# Review of a minibinder against a DUF4129 domain-containing protein

The target was a DUF4129 domain-containing protein from a Chloroflexota bacterium.

Target sequence: MAASPIGSFPSQVGAAQLVWLIRAAAEGEISPQDFVKSFRDVHEVNEAAGRIRYDSREQARLVWDVLWELEYYSPDPSKEENPEDWNSLETVMKTVKRSAAKLAELQK

Starting binder sequence: MEEIVDELFEVAMSLKEGSSSKFESFLAKYLGAEMSGLAKEVFEAYKNGEISETELIKILAAIYLIVKKILKQ

A model of the two together, with the target as the first chain:
Amino acid sequence: MAASPIGSFPSQVGAAQLVWLIRAAAEGEISPQDFVKSFRDVHEVNEAAGRIRYDSREQARLVWDVLWELEYYSPDPSKEENPEDWNSLETVMKTVKRSAAKLAELQK
Amino acid sequence: MEEIVDELFEVAMSLKEGSSSKFESFLAKYLGAEMSGLAKEVFEAYKNGEISETELIKILAAIYLIVKKILKQ
């Protein structure tokens, strides 16, 4: 039984869940704000449960790029003490779209 | 700077594979050989389950910002 809060969200494979979220955000199925609020939590829960297995090193890197950008995400970098240290929502979403495109190419 | 992110991805992968040597080399290259103790301490905490992969990524991101600031000077 799938208990996903995001519709057809895969229930058994954490890497597939992360890939799904990246594609869904890139395609506009979930908002950028919802993506940012949920992506790290989904990663943390699945990683703690030992459920994350990537199909390839490239898939791992494409997901990692998004996680990496999120570590220093700010909704308004100009309000941070060191604005240059922070990623705007626009920067995060550029990475999400780039990773989504490359992830889709891997699945062909 | 993208080269440094590439190196840190490889550091993260090697730590997951059970080796601190790339992390030690990274810190020695950018921050000085005296930082090897930090690499080993973080590795032991990760292997012991005291820090998660999410926390490891956070630590590597903080290190990246330090290195980025040093290289800007």

Nothing was measured in a laboratory: the structures were predicted, and each outcome was judged from the computed interface.

## 1. A12->N

The substitution A12->N, in the binder's first helix, gave a large predicted gain over the starting sequence. Alanine had only grazed the target's W64, whereas asparagine formed a hydrogen bond with it. The tryptophan ring carries an NH that can pair with an amide oxygen, so this bond plausibly contributed. Elsewhere, binder I57 gained contact with target W68, and binder A61 lost contact with target E71. This design became the parent sequence.

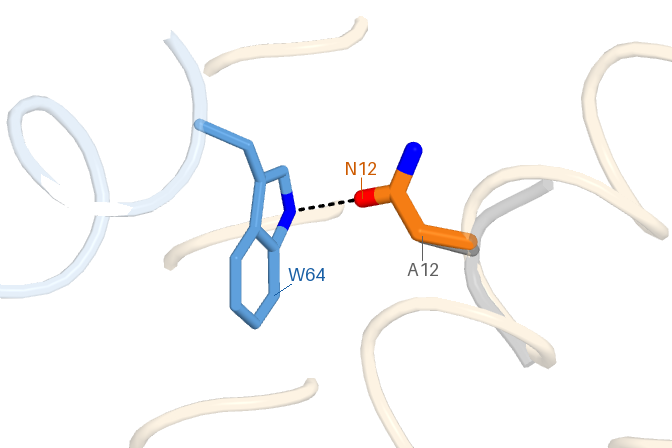
A12->N beside target W64, with the old side chain in gray, the new one in orange and target residues in blue. Each close-up shows one of several predicted models, with close polar atoms joined by dashes; the description keeps to bonds found in a majority of the models.

## 2. F9->M

With F9->M in helix 1, the design ranked far lower than the parent sequence. The phenylalanine had rested against target R57, A60, R61 and W64, and with methionine the binder could not be placed reliably. Methionine is hydrophobic but flexible, and probably could not replace a flat ring lying among arginine stems and a tryptophan. F9 stayed.

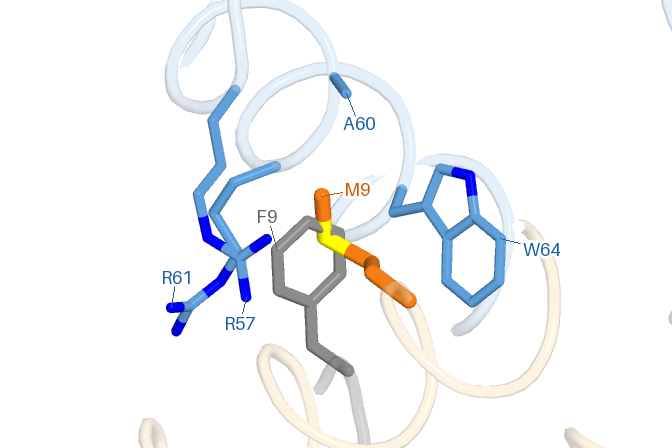
F9->M with target R57, A60, R61 and W64.

## 3. N12->H

N12->H left the ranking essentially unchanged. Histidine made a hydrogen bond to target W64, as asparagine had, which suggested that either polar side chain could serve this helix 1 position. Binder K16 gained a salt bridge to target E47 while binder K58 lost contact with target E71, for no net benefit. The parent sequence kept N12.

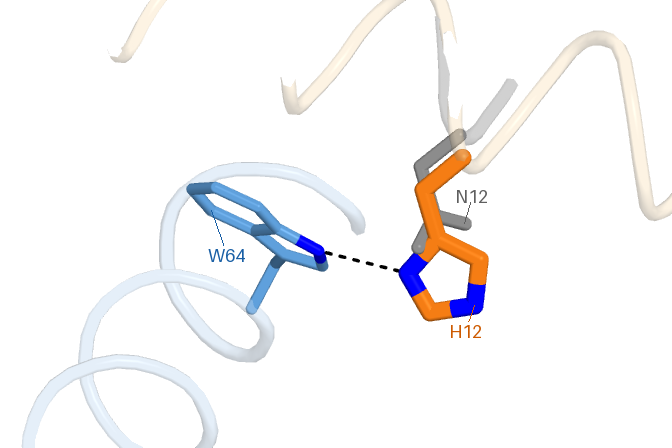
N12->H next to target W64.

## 4. F9->Q

A large predicted loss followed F9->Q, and it was discarded. The ring's contacts with target R57, A60, R61 and W64 gave way to a complex too uncertain to interpret. A flexible, polar amide was presumably a poor substitute for a broad aromatic face.

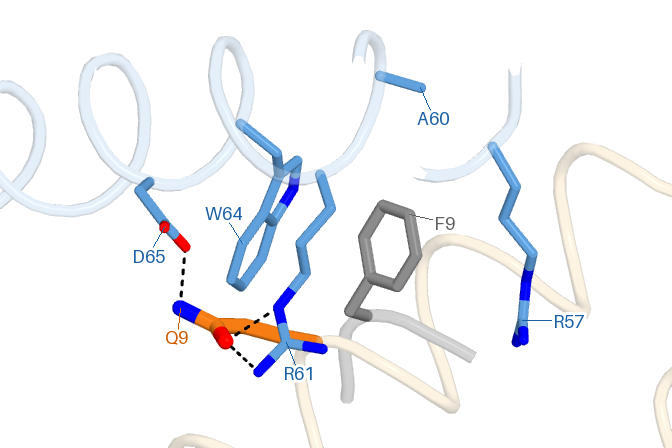
F9->Q among target R57, A60, R61, W64 and D65.

## 5. L60->W

L60->W, in the binder's fourth helix, ranked far below the parent sequence. Tryptophan still lay against target W68, as leucine had, but binder N12 lost its hydrogen bond to target W64 and binder I57 no longer reached W68. The bulkier ring may have crowded its neighbours around the two target tryptophans. L60 was retained.

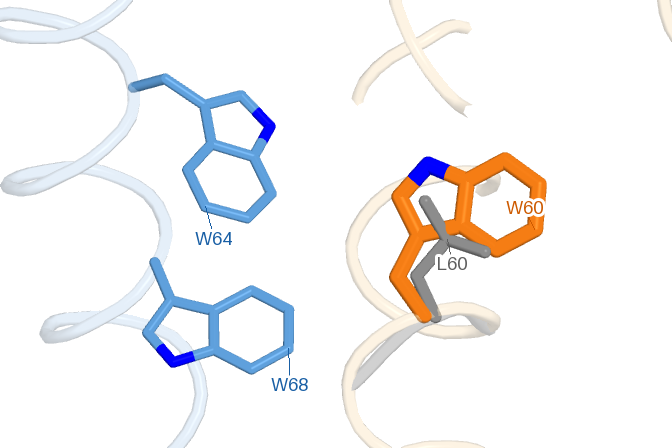
L60->W with target W64 and W68.

## 6. I57->T

The helix 4 substitution I57->T produced a predicted loss. Isoleucine had touched target W64, L67, W68 and E71, of which threonine kept only E71. The bond from binder N12 to W64 also disappeared, along with the contact between binder K58 and E71. Threonine is branched like isoleucine but smaller and more polar, and likely left this hydrophobic patch poorly covered. I57 stayed.

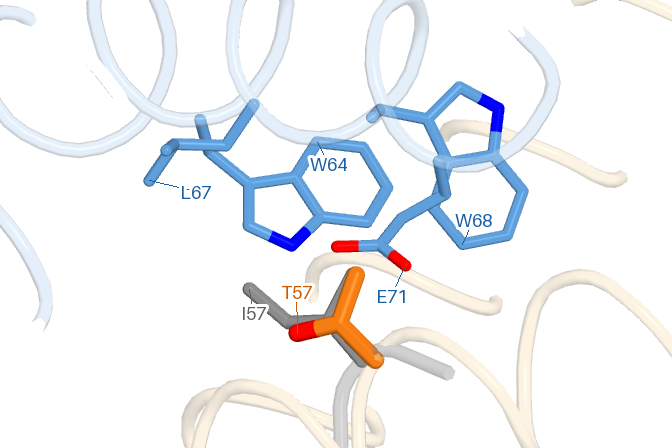
I57->T facing target W64, L67, W68 and E71.

## 7. F9->A

The design carrying F9->A ranked far lower and was dropped. No dependable binding arrangement emerged. A methyl group could hardly span the surface that phenylalanine had covered on target R57, A60, R61 and W64, so lost packing was the likely cause.

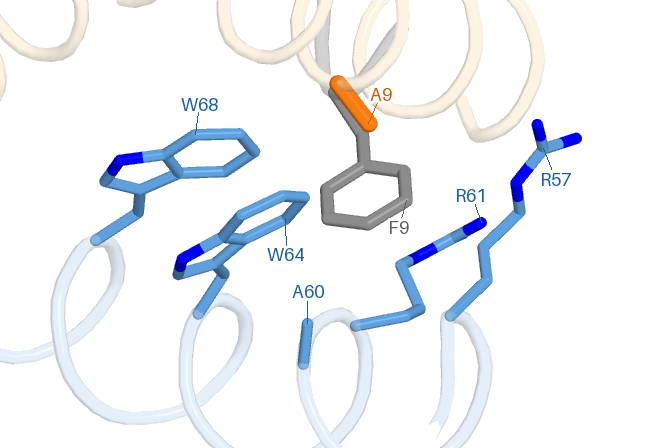
F9->A with target R57, A60, R61, W64 and W68.

## 8. K58->H

K58->H, in helix 4, ranked higher than the parent sequence. Lysine had simply leaned against target E71. Histidine kept that contact, added a hydrogen bond to E71 and also met target Y72. A compact ring able both to donate a hydrogen bond and to sit against an aromatic neighbour apparently suited the site better than a long, charged chain. H58 joined N12 in the parent sequence.

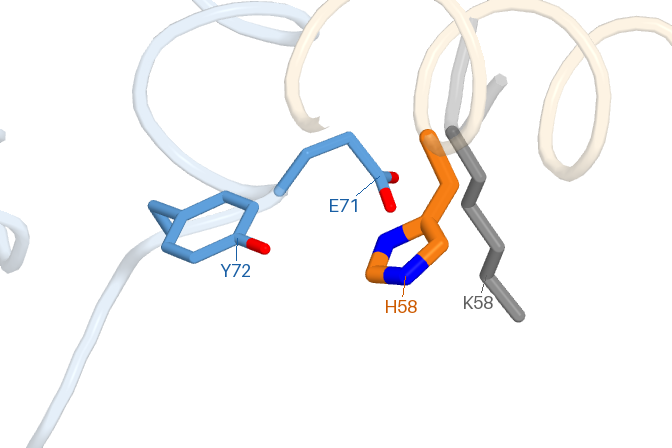
K58->H beside target E71 and Y72.

## 9. F9->L

F9->L brought a large predicted loss against the new parent sequence. As with methionine, the binder's position on the target became uncertain, so no new contacts could be read. Hydrophobicity alone seemed insufficient for the site formed by target R57, A60, R61 and W64, pointing to a need for the ring's shape. The substitution was not kept.

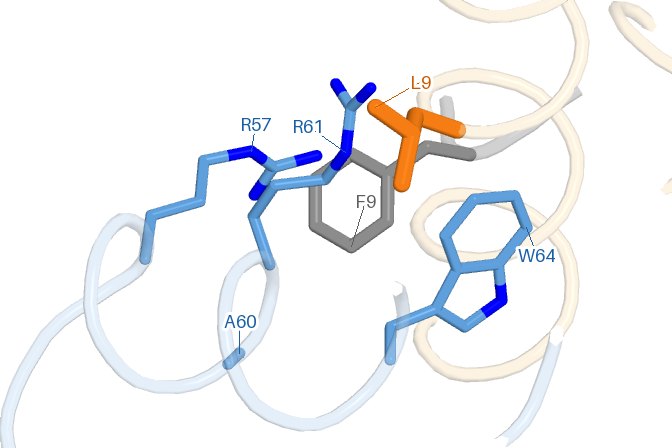
F9->L overlaid on the earlier design's pose, with target R57, A60, R61 and W64.

## 10. F9->Y

With F9->Y, the design ranked lower, though the drop was smaller than for the earlier replacements of F9. Tyrosine preserved the contacts with target R61 and W64 but lost those with R57 and A60. The aromatic ring probably rescued part of the fit, while the added hydroxyl may have kept it from seating as phenylalanine did. F9 again remained.

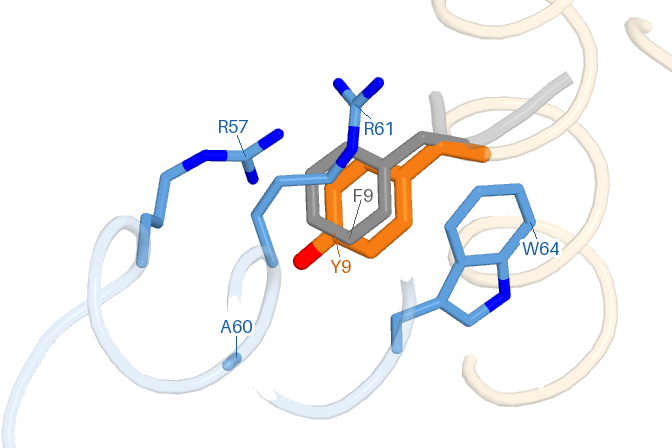
F9->Y among target R57, A60, R61 and W64.

## 11. M13->R

The helix 1 substitution M13->R ranked far lower and was set aside. Methionine had lain against target R57, and the arginine variant yielded no trustworthy placement. Repulsion was a reasonable explanation, since the substitution put a positive charge beside a target arginine that had been paired with binder E10 and E17. Loss of methionine's packing could also have mattered.

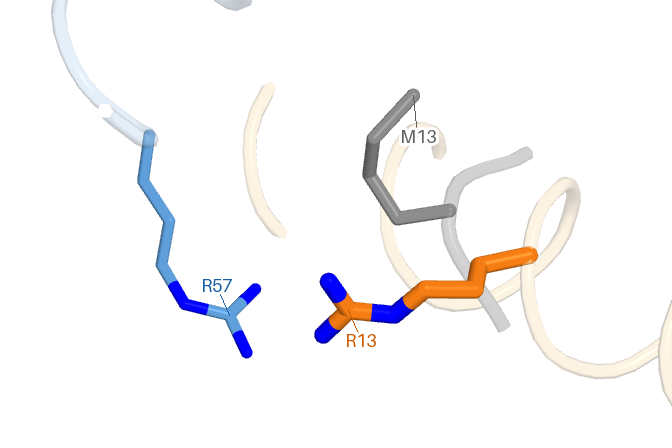
M13->R next to target R57.

## 12. Y64->V

Y64->V, in binder helix 4, led to a large predicted loss. Valine still touched target W68, as tyrosine had, but the surroundings shifted. Binder N12 and E53 lost their hydrogen bonds to target W64 and H43, respectively, and binder I57 lost contact with target L67. New contacts from binder L8 to target W64 and from binder A61 to target E71 did not compensate, nor did a hydrogen bond from the A61 backbone to target Y72. The large ring may have held the binder in a favourable orientation, and it was kept.

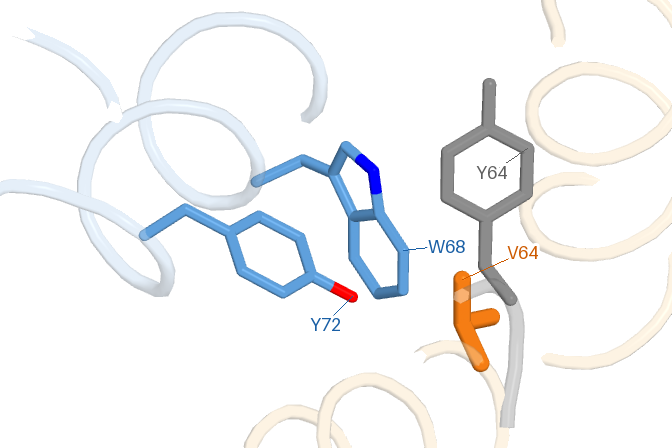
Binder Y64->V with target W68 and Y72.

## 13. S52->T

S52->T, in the loop just before helix 4, made no appreciable difference to the ranking. Serine and threonine each only brushed target E44, so the extra methyl group seemingly had little to act on. The parent sequence retained S52.

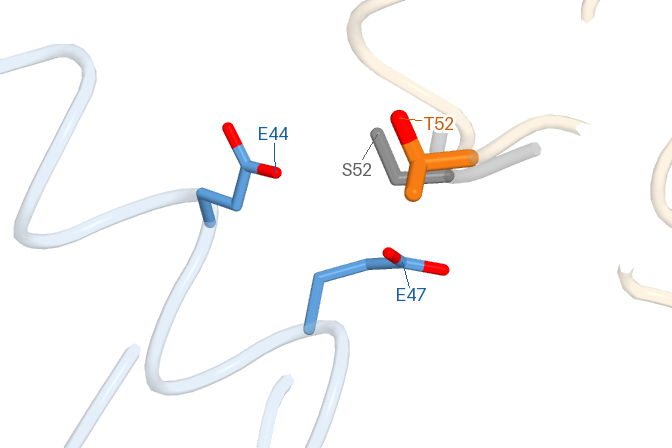
S52->T near target E44 and E47.

## 14. E17->L

The design with E17->L in helix 1 ranked about level with the parent sequence. Glutamate had formed a salt bridge with target R57, whereas leucine made no consistent contact with the target. That bridge appeared dispensable, perhaps because binder E10 also paired with R57. With nothing gained, E17 stayed.

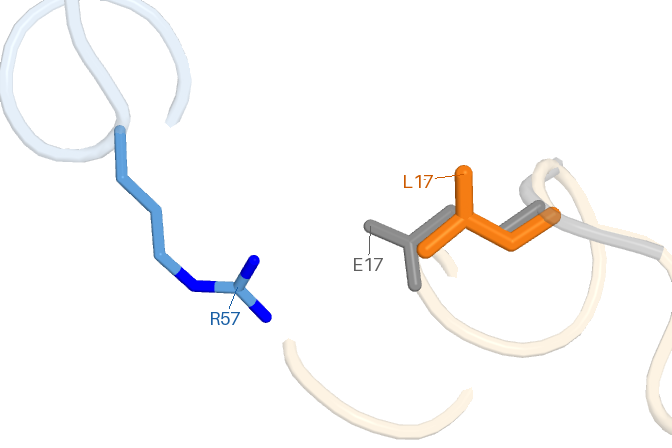
E17->L beside target R57.

## 15. Y64->T

Y64->T ranked far lower and was not carried forward. Threonine kept the contact with target W68 but produced the same gained and lost contacts as valine, including the loss of the hydrogen bonds to target W64 and H43. Since a polar and a nonpolar side chain of similar size behaved alike, the missing bulk of the ring was a likelier cause than polarity.

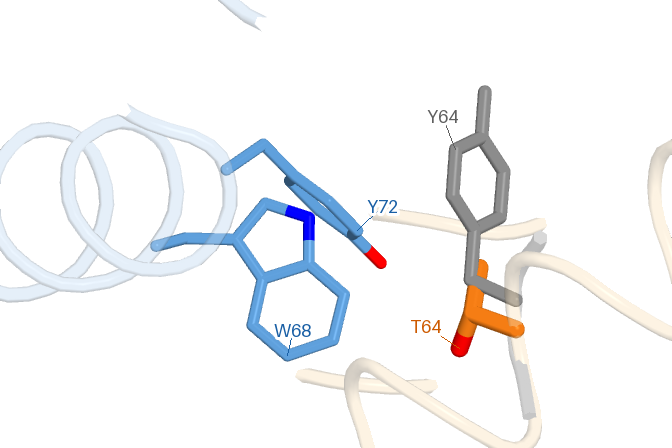
Binder Y64->T with target W68 and Y72.

## 16. A62->K

A predicted gain came with A62->K in helix 4. Alanine had scarcely reached target Y72, while lysine packed against it. Its long hydrocarbon stem probably covered more of the ring, and its positive charge may have suited this generally acidic part of the target, although no new salt bridge appeared. K62 was added to the parent sequence.

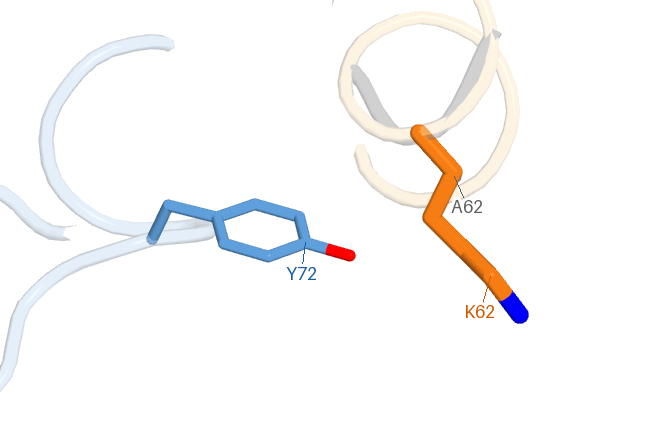
A62->K next to target Y72.

## 17. L65->Y

L65->Y, further along helix 4, ranked below the updated parent sequence. Tyrosine kept leucine's contacts with target Y72 and D85 and added a hydrogen bond to the D85 backbone. However, binder H58 no longer packed against target E71 and Y72. The larger ring may have disturbed the arrangement around Y72 at a cost greater than the new bond was worth. L65 was retained.

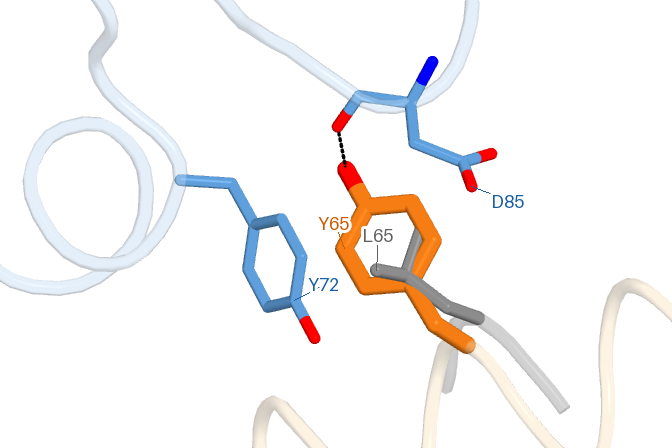
L65->Y with target Y72 and D85.

## The best design and what the predictions favored

Design 16 was the best overall, combining A12->N, K58->H and A62->K. It ranked far higher than the starting sequence, and its interface was predicted with confidence.

Final binder sequence: MEEIVDELFEVNMSLKEGSSSKFESFLAKYLGAEMSGLAKEVFEAYKNGEISETELIHILAKIYLIVKKILKQ

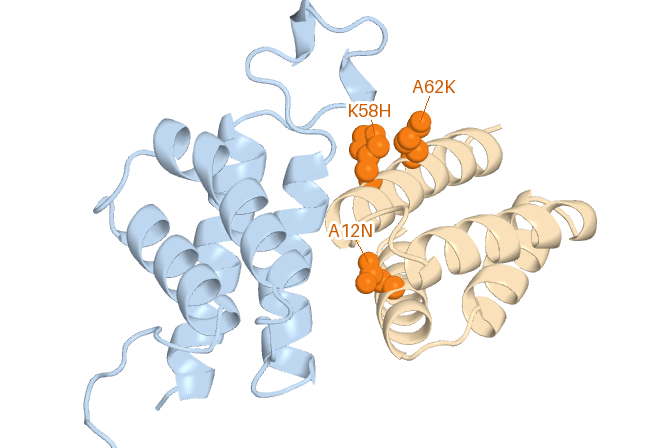
The final complex, with the target in pale blue, the binder in pale orange and the side chains from A12->N, K58->H and A62->K as orange spheres.

The predictions favored a binder whose first and fourth helices closed around the target's W64 and W68. On helix 1, position 9 called for phenylalanine: tyrosine brought a loss, and every non-aromatic replacement tried brought a large one. Position 12 favored a hydrogen-bonding partner for target W64, with asparagine and histidine about equal. Target R57 and R61 were met by binder M13 and the acidic D6, E10 and E17, although the bridge from E17 could be spared.

On helix 4, the predictions preferred a hydrophobic isoleucine at 57, a moderately sized leucine at 60 and a large tyrosine at 64, all against target W68. Around target E71 and Y72, they rewarded a hydrogen-bonding histidine at 58 and the longer reach of lysine at 62, with leucine left at 65. The changes to avoid were replacing binder F9, shrinking I57 or Y64, putting bulky aromatics at 60 or 65, and placing arginine at 13, beside target R57.